The target was the transcriptional activator HlyU from Rhodobacterales.

Target sequence: MSWLSKIFGGAPSEPEPLPAEEYKGFAITPAPQKTSDGFRIAATIERDGKTHHMIRADTLRDHDGAVEATMLKAKQVIDQQGDRIFL

Starting minibinder sequence: QSVVDLAYDLIKKLKKKAKGNKKLLKKIEAEEDFFKELIKIDGKNFKSNAVNVVNNLMDIVEDSDDDDDNDDLLALIDDYYDKIVDAIEKED

Computed backbone of the complex, before any changes:
């Protein structure tokens, strides 16, 4: 279930997901969120049936830039935290 | 002592330590505001939201300009991560 549906009081159809990229055994699926000011950095990070939803306050004006920044931040989080991101 | 209270306490302490770094403080405040909104709207997922904000704060501090305070800030975040994990495990 998307938390966006709860925030905005109604759910449009979920957009098609972007391709996942594998990094150190983690699958990172970027999903930048459209906002009034651009695209929020967001991704789903998965490993061994566990899921972490990375959602940051940061926004970028360009969608492709937001995807690139999302992937960079997700990889940094994995390097910093490893499996701790899943609790 | 709830998981959410620990996350807010961490943010409060980080903001206090970051007072001399306007760029860092602004990023922490933005994540705090976003966390507050998520808790209001999706408080049911408070564990996931708390883990998310702690990971975001770690990344923000790692990306900040190169100050001796970064090591102290990272240690504080790691300490609160452990407290949050412990609180989650005890919640049942």
């Amino acid at each position: 279930m998307s938390w966006l549906s709860k925030i905005f009081g109604g759910a449009p159809s979920e957009p098609e997901p972007l391709p996942a990229e594998e990094y150190k055994g983690f699958a990172i699926t970027p999903a930048p969120q459209k906002t009034s000011d651009g695209f929020r950095i967001a991704a789903t990070i998965e490993r061994d049936g566990k899921t972490h939803h990375m959602i940051r306050a940061d926004t970028l004006r360009d969608h492709d830039g937001a995807v690139e920044a999302t992937m960079l931040k997700a990889k940094q989080v994995i390097d910093q935290q490893g499996d701790r991101i899943f609790l | 002592q709830s998981v959410v209270d620990l996350a807010y306490d961490l943010i409060k302490k980080l903001k206090k330590k970051a007072k001399g770094n306007k760029k860092l403080l602004k990023k922490i405040e933005a994540e705090e505001d976003f966390f507050k909104e998520l808790i209001k709207i999706d408080g049911k997922n408070f564990k996931s939201n708390a883990v998310n904000v702690v990971n975001n704060l770690m990344d923000i501090v790692e990306d900040s300009d190169d100050d001796d305070d970064n090591d102290d800030l990272l240690a504080l975040i790691d300490d609160y991560y452990d407290k949050i994990v412990d609180a989650i495990e005890k919640e049942d």

All structures and binding outcomes here were predicted from modeled complexes, not measured.

The first mutant combined F34→R and D42→S, and was predicted to bind far worse than the starting design. F34, on binder helix 2, had rested against the target's R40, I55, R56 and A57, while D42, in a loop, had no consistent partner. No reliable complex emerged. An arginine among target arginines may have been repelled, though either replacement could have been responsible.

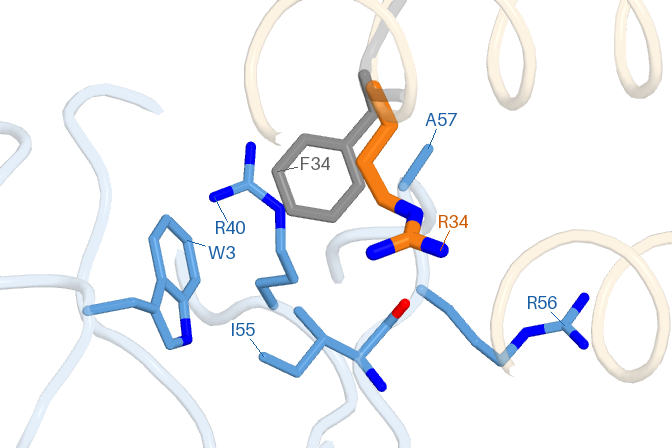
F34→R, overlaid on the earlier pose near target R40, I55, R56 and A57, with the old side chain gray, the new one orange and target residues blue. In every panel, a dashed line is a polar contact in that particular model; the text counts only contacts that most of the models share.

N52→L with I88→M underperformed badly in silico. N52, on binder helix 3, had hydrogen-bonded to the backbone of target I55, and I88, on helix 4, had touched target L87. Leucine's side chain cannot form that bond, a possible reason why this mutant could not be placed with confidence.

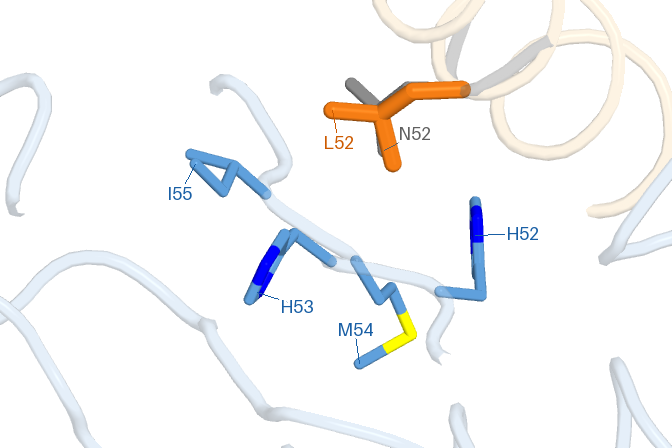
N52→L, overlaid on the earlier pose near target H52, H53, M54 and I55.

D42→E was predicted to bind worse. It kept the charge and only lengthened a binder side chain with no regular hold on the target, yet the complex became uncertain. The contacts did not explain why.

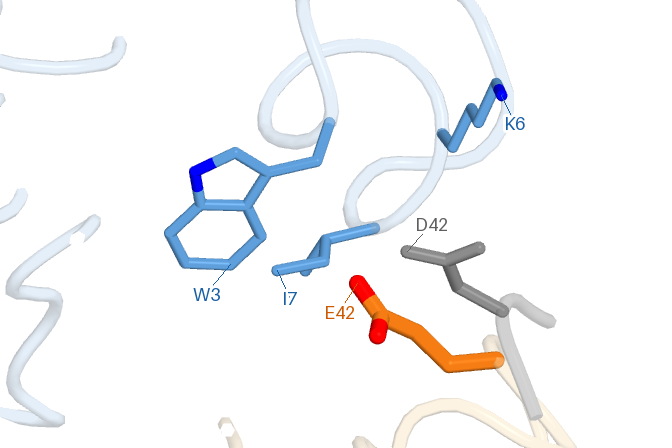
D42→E beside target W3, K6 and I7.

The D63→L mutant underperformed in silico. D63, on binder helix 3, had formed a salt bridge with target K73, which leucine cannot do. With no dependable model of the mutant, it was unclear whether that loss was the cause.

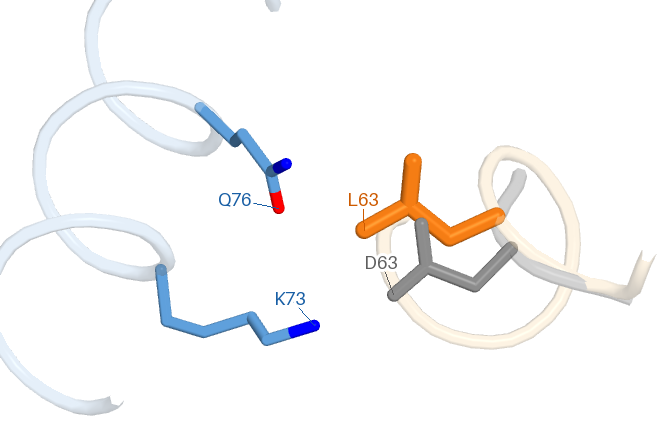
D63→L beside target K73 and Q76.

Together, D42→Y and D59→R were predicted to bind much worse. D59, on binder helix 3, had made salt bridges with the target's R56 and K73. Reversing its charge plausibly turned attraction into repulsion, although the loop replacement may also have contributed to the lack of a credible complex.

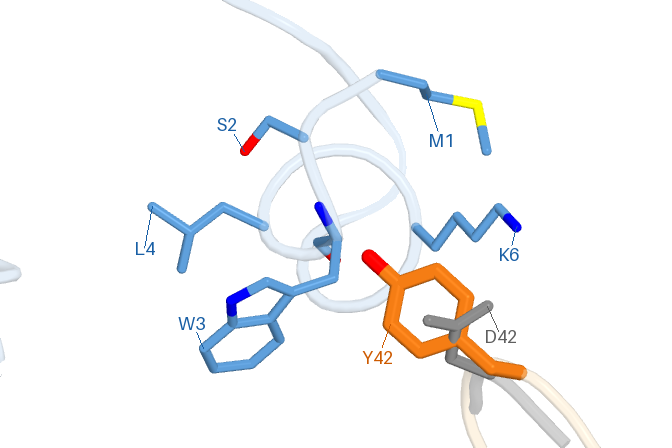
D42→Y, overlaid on the earlier pose near target M1, S2, W3, L4 and K6.

D42→Q also underperformed in silico, and its placement on the target was doubtful. Since glutamate and glutamine had each fared worse alone, the short aspartate may have helped shape the binder's loop, something its target contacts could not show.

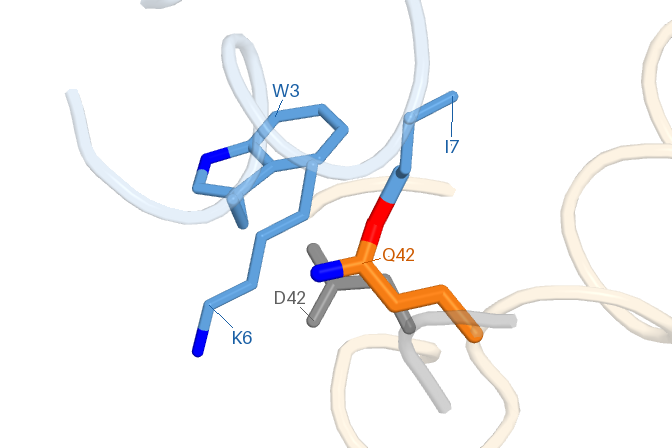
D42→Q beside target W3, K6 and I7.

With I41→A, predicted binding was essentially unchanged. The binder's loop isoleucine had leaned on target I7, whereas the smaller alanine kept no lasting contact, so that hydrophobic touch appeared dispensable.

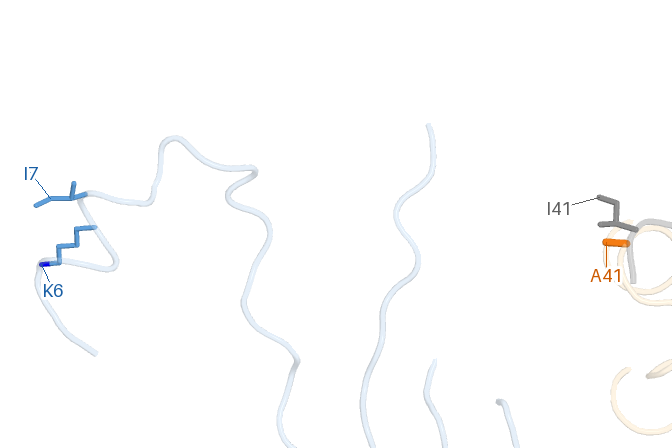
I41→A beside target K6 and I7.

D63→Y with Y81→M performed about as well as the starting design in silico. The binder's Y63 lay against target Q76 instead of pairing with K73. On helix 4, Y81 had packed against target R84 and L87 and hydrogen-bonded to the R84 backbone, while methionine only grazed Q81 and R84. Either the lost interactions mattered little or the replacements offset each other.

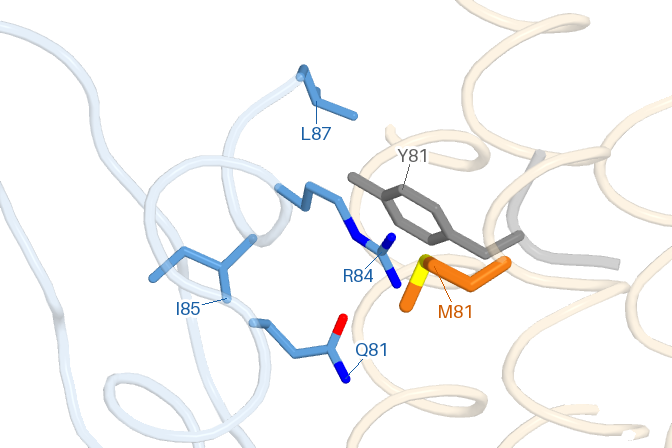
Y81→M beside target Q81, R84, I85 and L87.

E31→N was predicted to bind far better, and became the working design. E31, on binder helix 2, had hydrogen-bonded to the backbone of target A57, but its negative charge sat close to target D58. Neutral asparagine still packed against A57, so relief of that repulsion probably outweighed the lost bond. The interface also shifted: binder L38, K47 and S48 gained contacts with target I55, L87 and H52, respectively, while binder I41, E62 and D63 let go of I7, Q80 and K73.

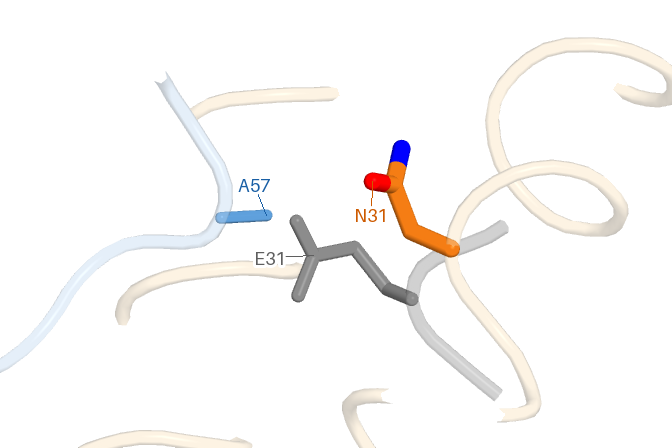
E31→N beside target A57, with the old binder overlaid on the new pose.

The mutant carrying N55→L and D92→Q outperformed the working design in silico, and both replacements were kept. N55, on binder helix 3, had been hydrogen-bonding to target Q81. Leucine instead packed against V77 and Q81, a sensible match for a partly nonpolar helix face. The binder's terminal Q92 merely brushed target L87, where D92 had made no stable contact. Elsewhere, binder N52 gained a hydrogen bond to target H52 and D78 a salt bridge with R84, while Y81 left target Q81. Leucine seemed the likelier contributor, but was never tested alone.

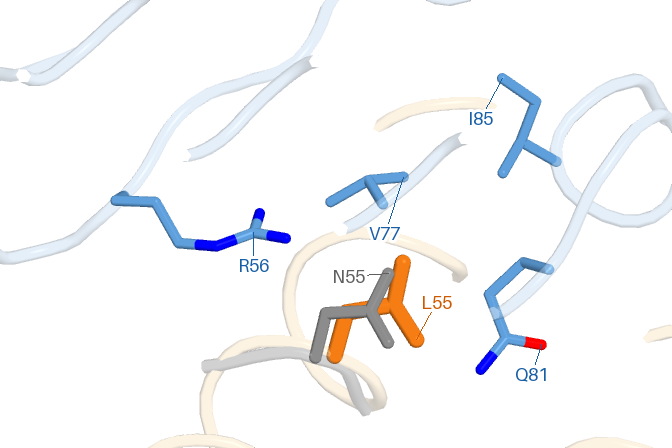
N55→L beside target R56, V77, Q81 and I85.

N31→D with N56→M was predicted to bind far worse and yielded no trustworthy complex. Aspartate returned a negative charge to the binder position near target D58. Methionine, on helix 3, removed the amide through which N56 had hydrogen-bonded to the backbone of target I55 and A57. Either could have done the damage.

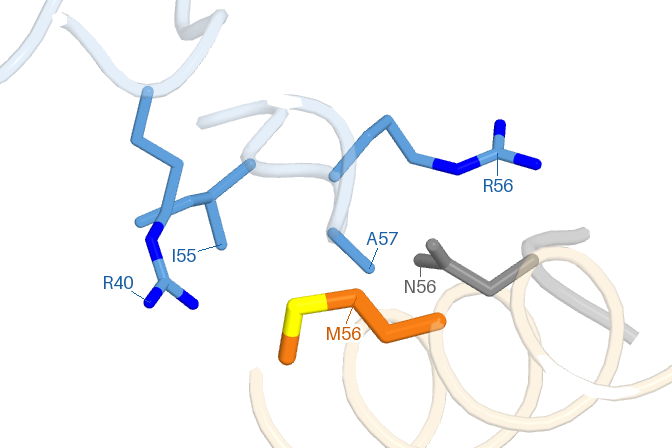
N56→M beside target R40, I55, R56 and A57.

Pairing N52→T with Y81→L produced a large underperformance in silico, with no well-defined binding mode. The binder's N52 had hydrogen-bonded to target H52 and the backbone of H53 and I55, and threonine may have been too short to do the same. Leucine also lacked the hydroxyl with which Y81 had reached the backbone of target R84.

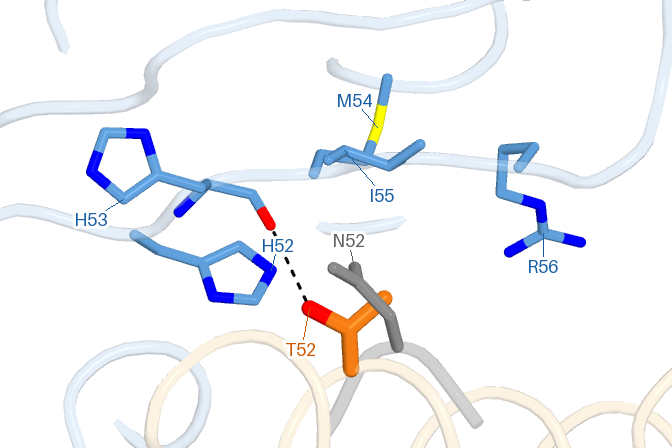
N52→T beside target H52, H53, M54, I55 and R56.

N49→H was predicted to bind worse. N49, on binder helix 3, had only skimmed target I55, and histidine found no regular partner. So small a change in contacts left the result unexplained.

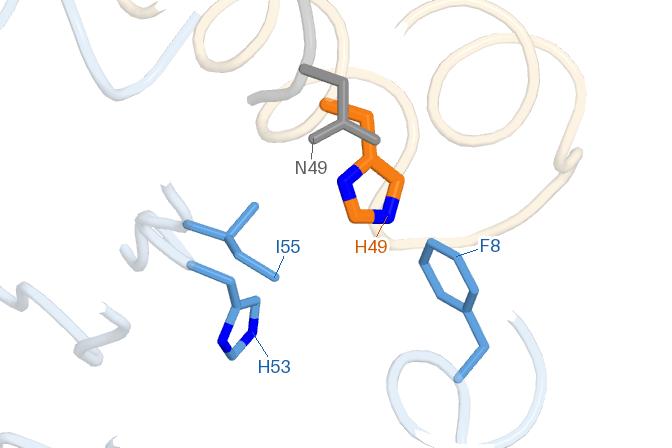
N49→H beside target F8, H53 and I55.

N56→L combined with Y81→V fell far below the working design in silico, and the model could not settle on a complex. Both binder positions lost side chains that had hydrogen-bonded to target backbone, at I55 and A57 for N56 and at R84 for Y81. Nonpolar substitutes may have left those backbone groups unsatisfied, though the two effects could not be separated.

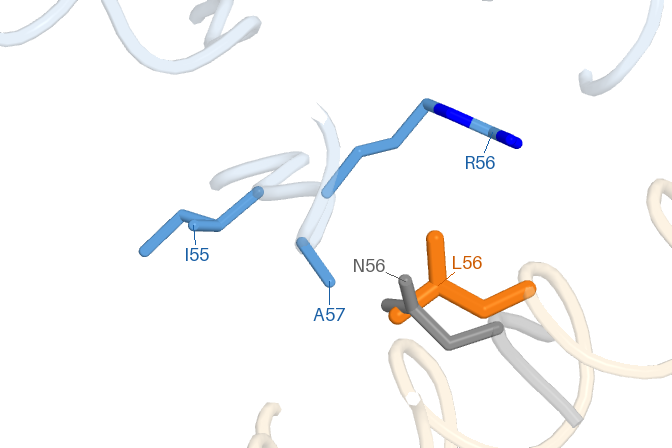
N56→L beside target I55, R56 and A57.

The L55→F mutant was predicted to bind worse. Phenylalanine kept leucine's contacts with target V77 and Q81 and added I85, while binder Y81 picked up target L87. More contact was therefore not enough, perhaps because the rigid ring fitted this surface less comfortably than leucine.

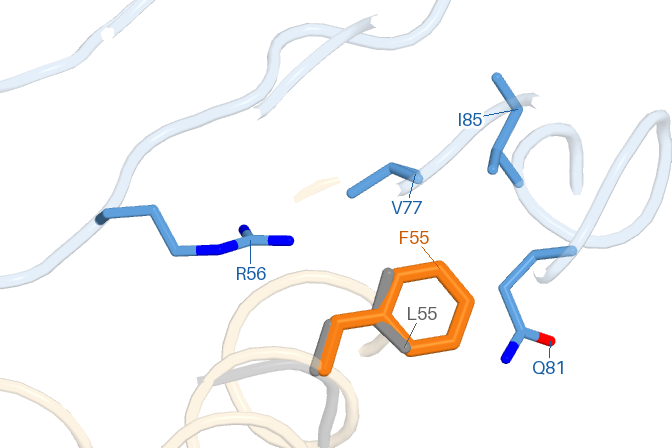
L55→F beside target R56, V77, Q81 and I85.

F34→V with S48→E outperformed the working design in silico, and both were carried forward. The binder's V34 retained target R40 and A57 but gave up I55 and R56, and neighboring F35 came to rest on A57. On helix 3, S48 had hydrogen-bonded to target H52 and the H53 backbone. The longer glutamate kept those bonds, added one to the H53 side chain and packed against H52, H53 and L87. Binder E62 and Y81 regained target Q80 and Q81, while N45, K47 and V51 lost contacts. Glutamate's reach may have helped, but the credit belonged to the pair.

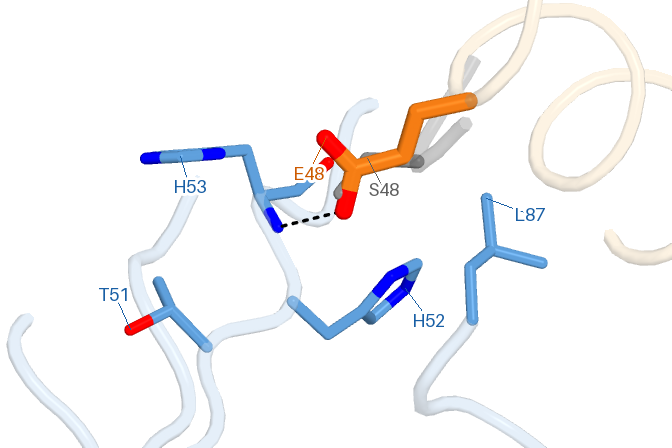
S48→E beside target T51, H52, H53 and L87.

N56→D with M58→R underperformed in silico. The binder's D56 kept asparagine's contacts with target R56 and the A57 backbone, while R58, on helix 3, lost methionine's faint touch on target Q81. Despite small gains elsewhere, binder L55, E62 and D78 lost their interactions with target V77, Q80 and R84, suggesting a looser fit along the target's helical surface.

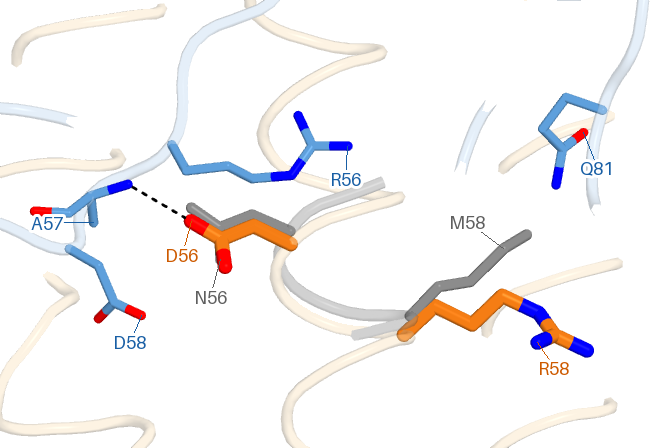
N56→D and M58→R beside target R56, A57, D58 and Q81.

The best design overall carried E31→N, F34→V, S48→E, N55→L and D92→Q. It was predicted to bind far better than the starting design, with a confidently modeled interface.

Final sequence: QSVVDLAYDLIKKLKKKAKGNKKLLKKIEANEDVFKELIKIDGKNFKENAVNVVLNLMDIVEDSDDDDDNDDLLALIDDYYDKIVDAIEKEQ

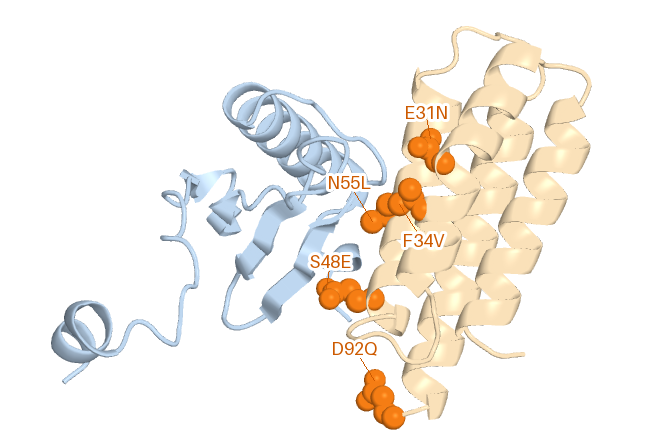
The final complex, with the target pale blue, the binder pale orange and the side chains that differ from the start as orange spheres.

The predictions favored a neutral side chain at binder position 31, near target D58, the clearest gain from a single replacement. Along the target's H52 to A57 stretch, they favored hydrogen-bonding side chains: glutamate at 48 and asparagine at 52 and 56. Nonpolar packing came from binder V34, F35 and L38 around target R40, A57 and I55, from a moderately sized L55 against V77 and Q81, and from I88 against L87. The binder's acidic D59 faced target R56 and K73, while D78, D82 and Y81 engaged R84.

The predictions disfavored an acid at binder position 31, phenylalanine at 55, histidine at 49, leucine at 63 and the longer side chains tried at 42. They also argued against arginine at 34 or 59 and nonpolar residues at 52 or 56, although that evidence came only from mutants with paired replacements.